The starting design is a minibinder of 94 residues in three helices. Its second and third helices lie against the target, a NIPSNAP domain-containing protein from Bacteroidota. All structures and binding effects described here are computed, and none has been measured.

Target sequence: MYIVRDIFQLKFGMFKEAIAAMRKASKHNLLPSQQFTILSDFTGDAYRLVLESNYSSLAEFEHFLTHGMADPKWQEFYGEFKNYIVSSHREIMKRHDVS

Starting binder sequence: MSKKEKEEKEIKKILKDFEKKLDKLYKKAKKILKKSKDEDAPEYVMALLLNEYSEALMENAGNQKAVKKIVKVAKEYSKKFKELIKEVKEEKKQ

Computed backbone of the complex, before any changes:
């Protein structure tokens, strides 16, 4: 199980626009079909939007990259979304069950 | 220079830069796979490769021609990396 965390530093004042774009992307099934969570700072650095996506394999992640992110609708979404962010950072984490 | 010619030249540069990064990663991956005793090294190398694909797709979002060609190159390199992983695994069996 892999967690892909995309950490977006938002432009000041663009939170509502960024979250609205994410909601629209979700409504059109443009985000990963696996489990995902959208988070924002409650405390901390402020003005961050975090997308955590779960993949059962790296093959599923590759499929999203080459089909999902290559889809013109996804490109349109991200082309708009890019206007609301200063930068992004990605972390790929492997989940370990310790039970 | 026409608008079309500028676009084609830019896309060629984007692909050349992308392939250069992937070739550099391939050399790094070969070293990692041969030297590492970690059984997760193949997955680690593939994750690094997929991260490069993601960066290229995010940078070029909205440029349909570039994205299509990036995907084509990515599929070729995925095959190349999987073959490398298989090759190194066979060498370690002895």
């Amino acid at each position: 199980m892999y967690i892909v965390r995309d950490i977006f530093q938002l432009k000041f004042g663009m939170f509502k626009e960024a979250i609205a774009a994410m909601r629209k992307a979700s409504k059109h099934n443009l985000l990963p079909s696996q489990q995902f969570t959208i988070l924002s700072d409650f405390t901390g650095d402020a003005y961050r939007l975090v997308l955590e996506s779960n993949y059962s394999s790296l093959a599923e992640f590759e499929h999203f990259l080459t089909h999902g992110m290559a889809d013109p609708k996804w490109q349109e979404f991200y082309g708009e979304f890019k206007n609301y962010i200063v930068s992004s950072h990605r972390e790929i984490m492997k989940r370990h069950d310790v039970s | 220079m026409s608008k079309k010619e500028k676009e084609e030249k830019e896309i060629k540069k984007i692909l050349k830069d992308f392939e250069k990064k992937l070739d550099k990663l391939y050399k790094k991956a070969k070293k990692i796979l041969k030297k590492s005793k970690d059984e997760d090294a193949p997955e680690y190398v593939m994750a690094l490769l997929l991260n490069e694909y993601s960066e290229a797709l995010m940078e070029n979002a909205g440029n349909q021609k570039a994205v299509k060609k990036i995907v084509k190159v990515a599929k070729e390199y995925s095959k190349k990396f999987k073959e490398l992983i298989k090759e190194v695994k066979e060498e370690k069996k002895q």

Along binder helix 2, Ala47, Leu50, Tyr53, Leu57 and Met58 cover a largely nonpolar target surface that includes Leu58, Phe61, Leu65, Met69, Tyr78 and Ile92. Around it, binder Asp40 and Glu43 pair with target Lys94, binder Ser54 hydrogen-bonds to target Arg90, and binder Ser78 and Lys82 reach target Glu62. Each mutant is made from the running best, initially this design, and compared with it.

## Mutant 1: E55D

Claim: E55D is predicted to bind better than the running best. Agree or disagree?

Result: Agree, it is predicted to bind far better, and it becomes the running best. Glu55, in binder helix 2, has no stable partner, whereas Asp55 forms a salt bridge with target Arg90. Binder Asn51 also gains hydrogen bonds to that arginine. The shorter acid may let this stretch of helix settle against the target's strand.

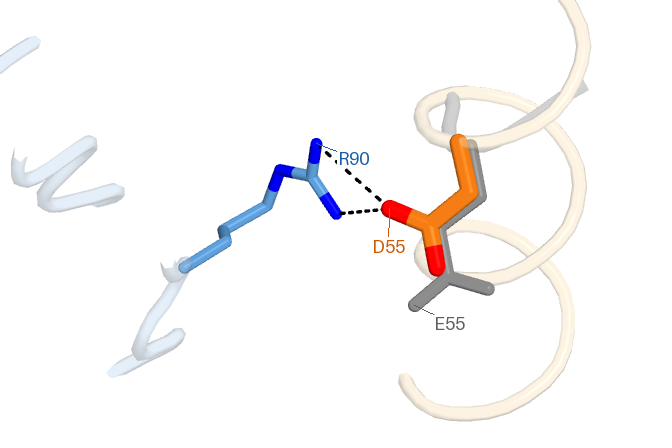
E55D beside target Arg90, with the old side chain gray, the new one orange and the target blue. The close-ups each come from a single predicted structure, whose polar contacts are dashed; a bond that most other predictions lack is treated as absent in the text.

## Mutant 2: N51S

How would you summarise the predicted binding consequence of N51S?

Result: Reduced binding is predicted, so Asn51 stays. Serine at this helix 2 position keeps the hydrogen bonds to target Arg90 but no longer rests against target Ile92. That lost packing may contribute, even though binder Lys82 gains a salt bridge with target Glu62.

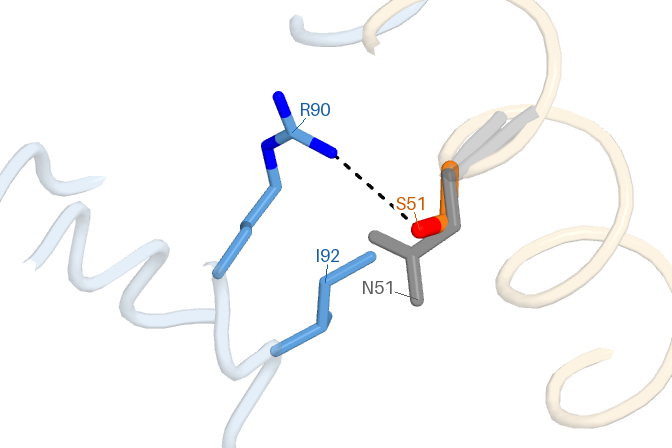
N51S with target Arg90 and Ile92.

## Mutant 3: E43D

Does E43D weaken predicted binding?

Result: No, predicted binding looks about the same, and the running best stands. In binder helix 2, Asp43 keeps the hydrogen bond to target Tyr2 and gives up the salt bridge with target Lys94, lying against target Tyr2 and Leu58 instead. These shifts and others nearby seem to cancel.

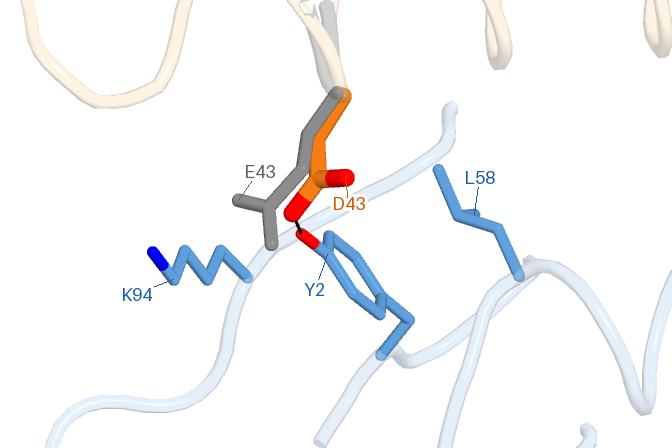
E43D with target Tyr2, Leu58 and Lys94.

## Mutant 4: E59D/V71T

With E59D/V71T, is the binder expected to become less sticky toward the target?

Result: No, it is modelled as about equally sticky, and neither replacement is kept. Binder residue 59, in helix 2, meets target Lys82 through a backbone hydrogen bond, which survives the shortening. In helix 3, Val71 leans on target Thr66, while Thr71 only grazes target Ala70. New packing by binder Tyr53, Ser54 and Leu57 may compensate.

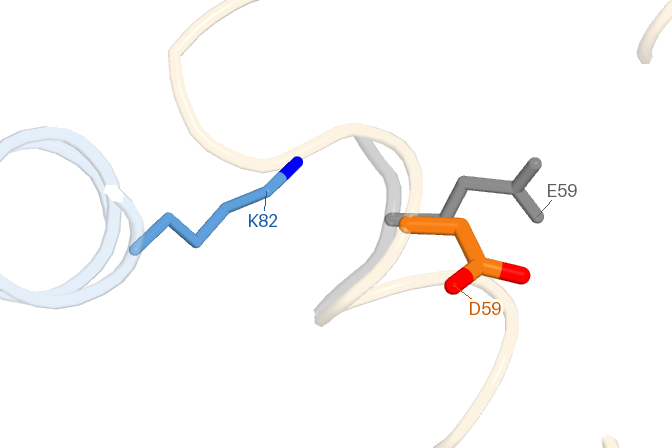
E59D with target Lys82.

## Mutant 5: N51W/M58Q

Claim: N51W/M58Q is a better predicted binder than the running best. Agree or disagree?

Result: Disagree; it is predicted to bind worse and is set aside. Binder Trp51 lies against target Arg90 and Ile92 but retains only part of the asparagine's hydrogen bonding. Binder Gln58 keeps methionine's contacts with target Met69 and Tyr78 and adds hydrogen bonds to target Asp6 and Arg90. The bulky ring or the burial of a polar amide could be costly, but their effects cannot be separated.

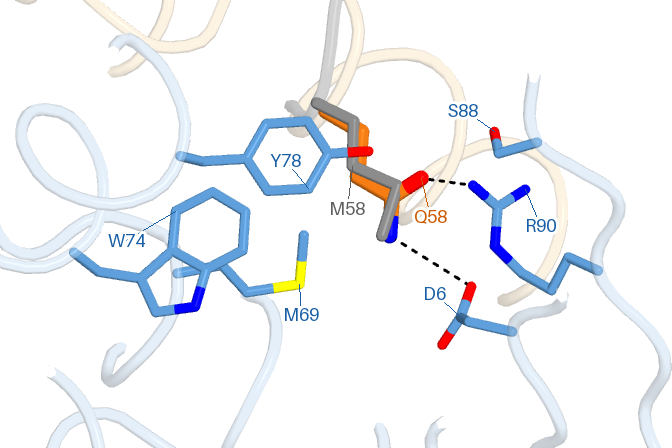
M58Q among target residues including Asp6, Met69, Tyr78 and Arg90.

## Mutant 6: E43D/L50I

In brief, what is the computed effect of E43D/L50I on binding?

Result: Greatly reduced binding is predicted, and the pair is dropped. Binder Asp43 again loses target Lys94. In helix 2, Ile50 touches target Leu58, Phe61, Glu62 and Leu65, just as leucine does, but binder Asn51 loses its backbone hydrogen bond to target Arg90 and its contact with target Ile92. Since E43D alone changes little, L50I is the likely cause, perhaps because branching near the backbone alters how the helix sits.

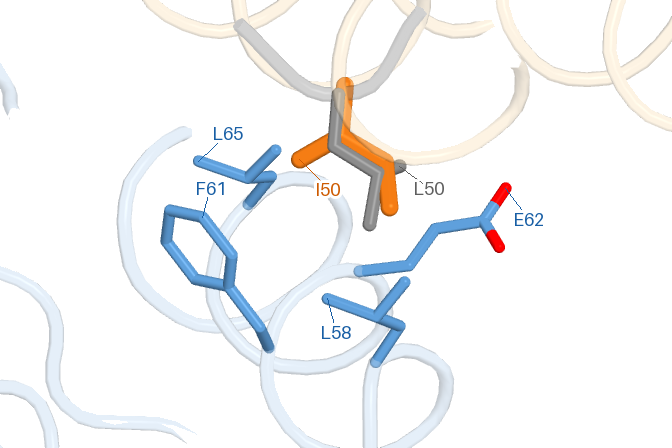
L50I with target Leu58, Phe61, Glu62 and Leu65.

## Mutant 7: L50I/E59K

Does L50I/E59K weaken modelled binding?

Result: Yes, modelled binding is far weaker, so the running best is unchanged. Binder Lys59 keeps the backbone hydrogen bond to target Lys82, although it brings like charges together. Binder Ile50 keeps leucine's partners, and neighbouring Asn51 suffers the same losses as in the previous mutant. The repetition points to isoleucine without clearing E59K.

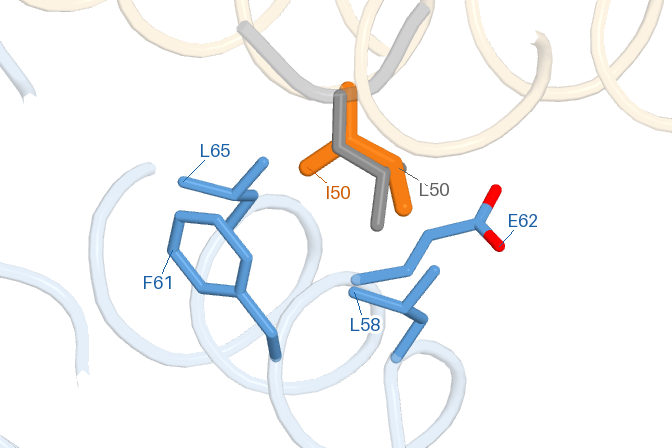
L50I, from the L50I/E59K mutant, with target Leu58, Phe61, Glu62 and Leu65.

## Mutant 8: E10L

Can you tell whether E10L is predicted to make the binder less sticky?

Result: It is predicted to be about equally sticky and is not adopted. Binder position 10 is in helix 1, where neither glutamate nor leucine has a lasting contact with the target, which probably explains the indifference.

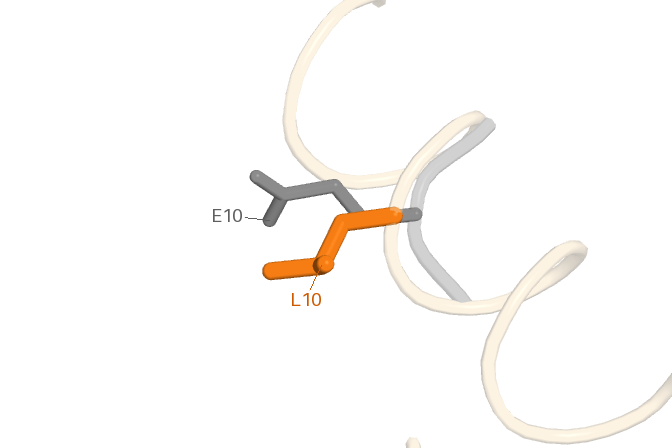
E10L, with no target residue near enough to draw.

## Mutant 9: D40R

Claim: D40R is expected to bind better than the running best. Agree or disagree?

Result: Disagree; it is expected to bind far worse, and Asp40 stays. This helix 2 aspartate forms a salt bridge with target Lys94, which arginine merely brushes. Binder Ala47 also loses contact with target Leu58. Turning an attraction into a likely repulsion may loosen this end of the helix.

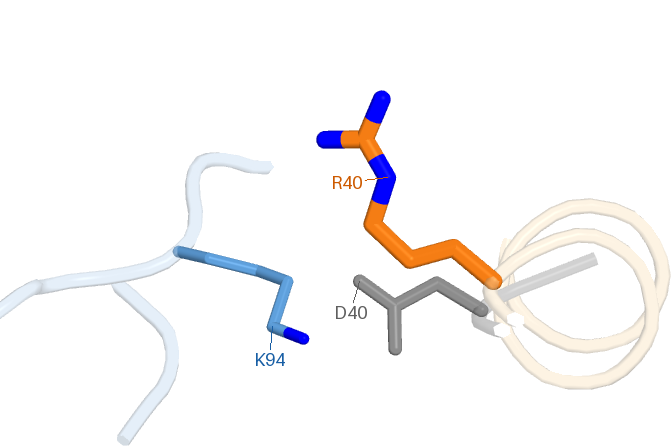
D40R with target Lys94.

## Mutant 10: I11V/V67A

How would you sum up the predicted effect of I11V/V67A?

Result: Essentially unaltered binding is predicted, and neither replacement is carried forward. Binder residue 11, in helix 1, has no regular target partner in either form. In helix 3, Val67 touches target Ala70 and Gln75, while alanine reaches only Gln75, suggesting that the extra packing is dispensable.

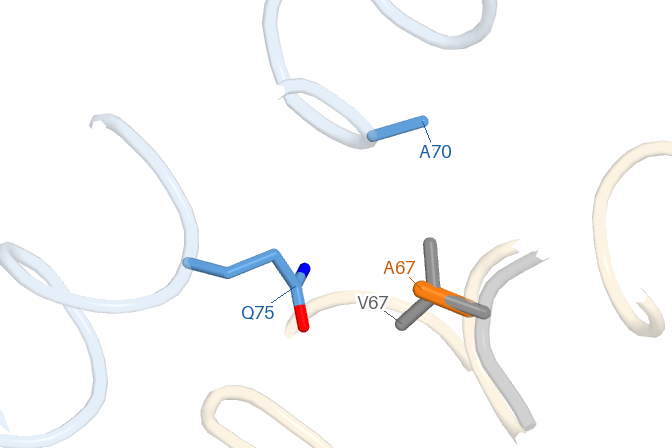
V67A with target Ala70 and Gln75.

## Mutant 11: N51L/N63Q

Does N51L/N63Q weaken computed binding?

Result: No, computed binding looks largely unaffected, and the running best stands. Binder Leu51 rests on target Arg90 and Ile92 without asparagine's hydrogen bonds, and binder Asp55 loses its salt bridge. Binder loop residue 63 skims target Gln75 before and after. Nonpolar packing and a salt bridge from binder Lys82 to target Glu62 may make up the difference, so those polar links to Arg90 appear replaceable.

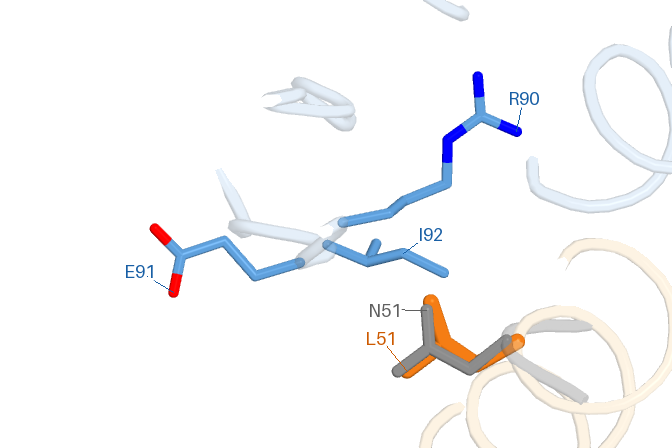
N51L with target Arg90, Glu91 and Ile92.

## Mutant 12: N51S/S54A

With N51S/S54A, is the binder predicted to become less sticky toward the target?

Result: No, it is predicted to be stickier, and both replacements join E55D in the running best. Binder Ser51 keeps the hydrogen bonds to target Arg90 but leaves target Ile92. Binder Ala54 gives up serine's hydrogen bond to Arg90 and lightly touches target Leu65, Met69 and Arg90. Binder Tyr53 gains a hydrogen bond to target Thr66, and binder Lys82 pairs with target Glu62. Because N51S alone fares worse, S54A makes the difference in this setting. Alanine favors a helix and may suit the partly nonpolar surroundings better than serine.

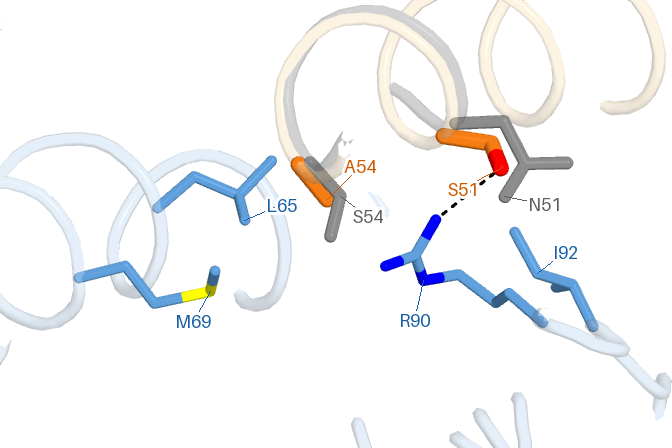
N51S/S54A with target Leu65, Met69, Arg90 and Ile92.

## Mutant 13: E43V/D55E

Claim: E43V/D55E is modelled as a better binder than the running best. Agree or disagree?

Result: Disagree; modelled binding is far worse, and the pair is discarded. Binder Glu43 now lies against target Leu58, and valine keeps that contact while adding target Tyr2. Binder Glu55 retains the salt bridge with target Arg90, though binder Tyr53 loses its hydrogen bond. The contacts do not explain so large a drop. Undoing E55D is a plausible cause, but removing the charge at position 43 may also matter.

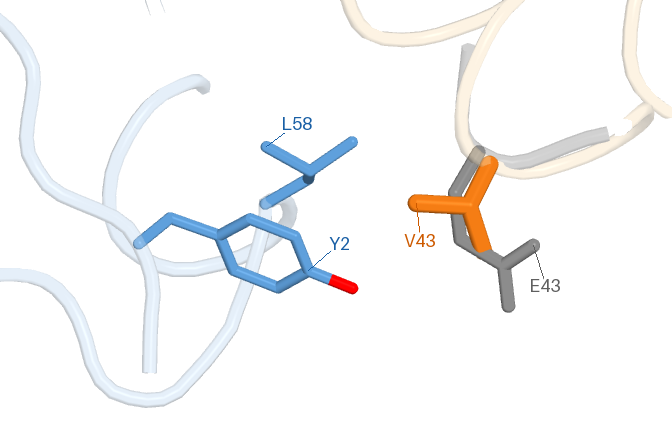
E43V with target Tyr2 and Leu58.

## Mutant 14: L50R/Y53V

What, in short, is the predicted binding consequence of L50R/Y53V?

Result: Sharply reduced binding is predicted, and neither replacement is kept. Binder Arg50 loses target Leu58 and forms a salt bridge with target Glu62, while binder Lys82 loses its own bridge to that residue. Binder Val53 still touches target Leu65 but lacks tyrosine's hydrogen bond to target Thr66. A charge on the nonpolar patch and the missing ring could each contribute.

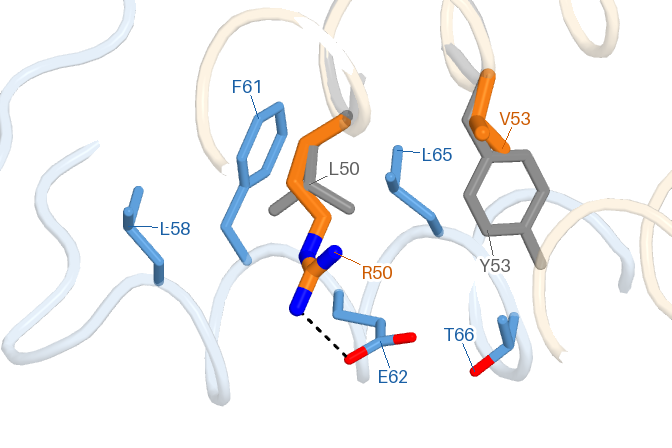
L50R/Y53V with target Leu58, Phe61, Glu62, Leu65 and Thr66.

## Mutant 15: Y53R

Does Y53R weaken predicted binding?

Result: Yes, predicted binding is far weaker, and Tyr53 stays. This helix 2 tyrosine covers target Leu65 and hydrogen-bonds to target Thr66. The mutant cannot be placed reliably on the target, so its contacts are unknown. A flexible, charged side chain may be a poor substitute for a ring over leucine.

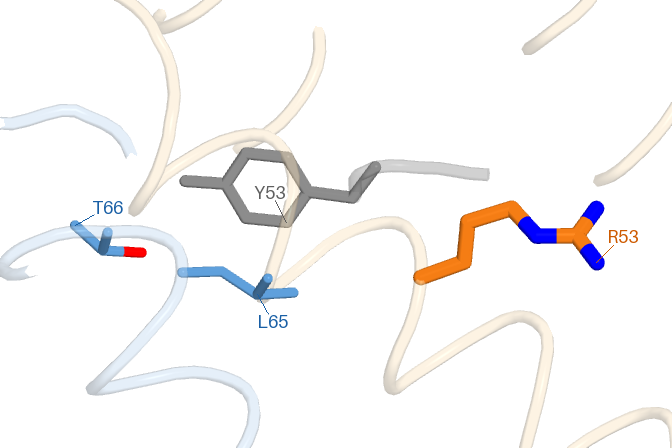
Y53R laid onto the earlier design's pose, with target Leu65 and Thr66.

## Mutant 16: A54Y

With A54Y, does the modelled binder become less sticky?

Result: Yes, it is modelled as less sticky, so Ala54 remains. Where alanine makes only light contact, binder Tyr54 presses against target Asp6, Phe61, Leu65, Met69 and Arg90 and hydrogen-bonds to Asp6. Among other shifts, binder Met58 loses target Met69 and binder Tyr53 loses its hydrogen bond to target Thr66. The large ring seems to win contacts at its neighbours' expense.

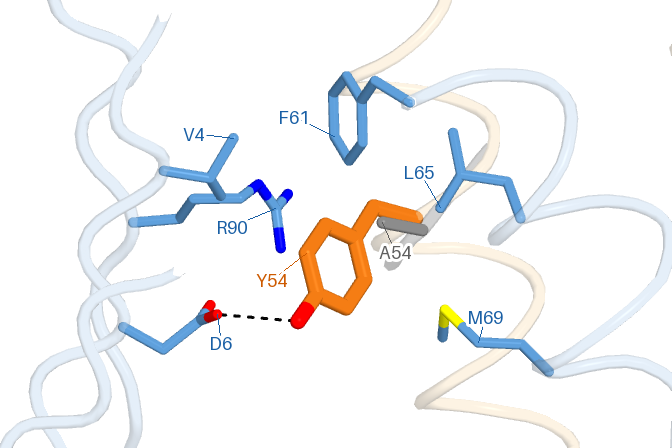
A54Y among target residues including Asp6, Phe61, Leu65, Met69 and Arg90.

## Mutant 17: L50V

Claim: L50V is computed to bind better than the running best. Agree or disagree?

Result: Disagree; computed binding is far worse, and Leu50 stays. Binder Val50 still meets target Phe61, Glu62 and Leu65 but falls short of Leu58. Binder Ala47 loses target Ile92 and binder Tyr53 loses target Leu65, although binder Glu43 regains its polar contacts. Like isoleucine, valine branches next to the backbone, which suggests that this site needs leucine's shape as well as its nonpolar character.

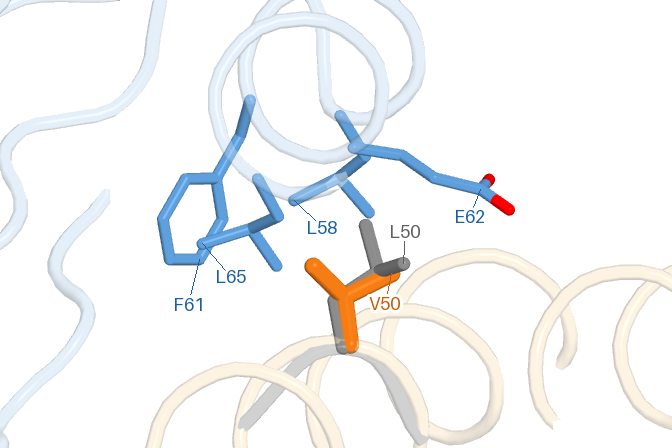
L50V with target Leu58, Phe61, Glu62 and Leu65.

## Mutant 18: A47Q/V67I

How would you summarise the expected effect of A47Q/V67I on binding?

Result: Reduced binding is expected, and the running best stands. Binder Gln47 keeps alanine's contacts with target Leu58 and Ile92, and binder Ile67 keeps valine's with target Ala70 and Gln75. Binder Glu43 trades packing for polar contacts, and binder Tyr53 loses its hydrogen bond. A larger, polar residue at 47 may fit poorly between nonpolar partners, but the contacts do not identify which replacement is responsible.

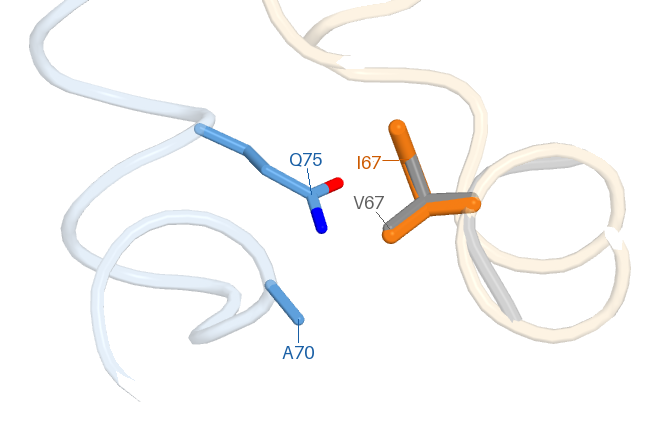
V67I with target Ala70 and Gln75.

## Which design comes out ahead?

The overall best is E55D/N51S/S54A. It is predicted to bind far better than the starting design, and its interface is modelled with confidence.

Final binder sequence: MSKKEKEEKEIKKILKDFEKKLDKLYKKAKKILKKSKDEDAPEYVMALLLSEYADALMENAGNQKAVKKIVKVAKEYSKKFKELIKEVKEEKKQ

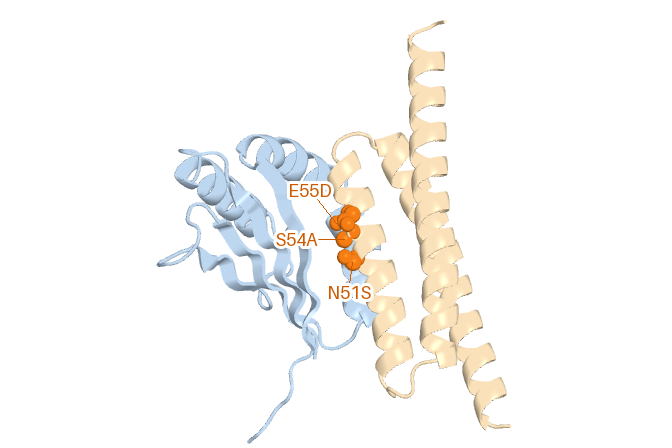
The whole final complex, with the target pale blue, the binder pale orange and the side chains that differ from the start as orange spheres.

## What does this target want from a binder?

The predictions favor a helix 2 whose nonpolar face fits target Leu58, Phe61, Leu65, Met69 and Ile92. They favor leucine at binder position 50, since every mutant with isoleucine, valine or arginine there fares far worse, and tyrosine at 53, beside target Leu65 and Thr66. Alanine is preferred at binder position 54 and, less certainly, at 47. Binder Leu57 and Met58 extend this face toward target Met69 and Tyr78, though neither is tested alone.

Around that face, the predictions favor aspartate at binder position 40, opposite target Lys94, and at 55, opposite target Arg90. Binder position 51 depends on its neighbours, with serine favored only alongside Ala54. Binder Ser78 and Lys82 supply polar partners for target Glu62, while positions 43, 59, 63, 67 and 71, and the sites tried in helix 1, appear to tolerate some change.

The predictions argue against a positive charge facing target Lys94, arginine on the nonpolar face, and bulky rings at binder position 54 or possibly 51. A longer list of contacts does not by itself mean better predicted binding: here, each replacement that is kept makes a side chain smaller.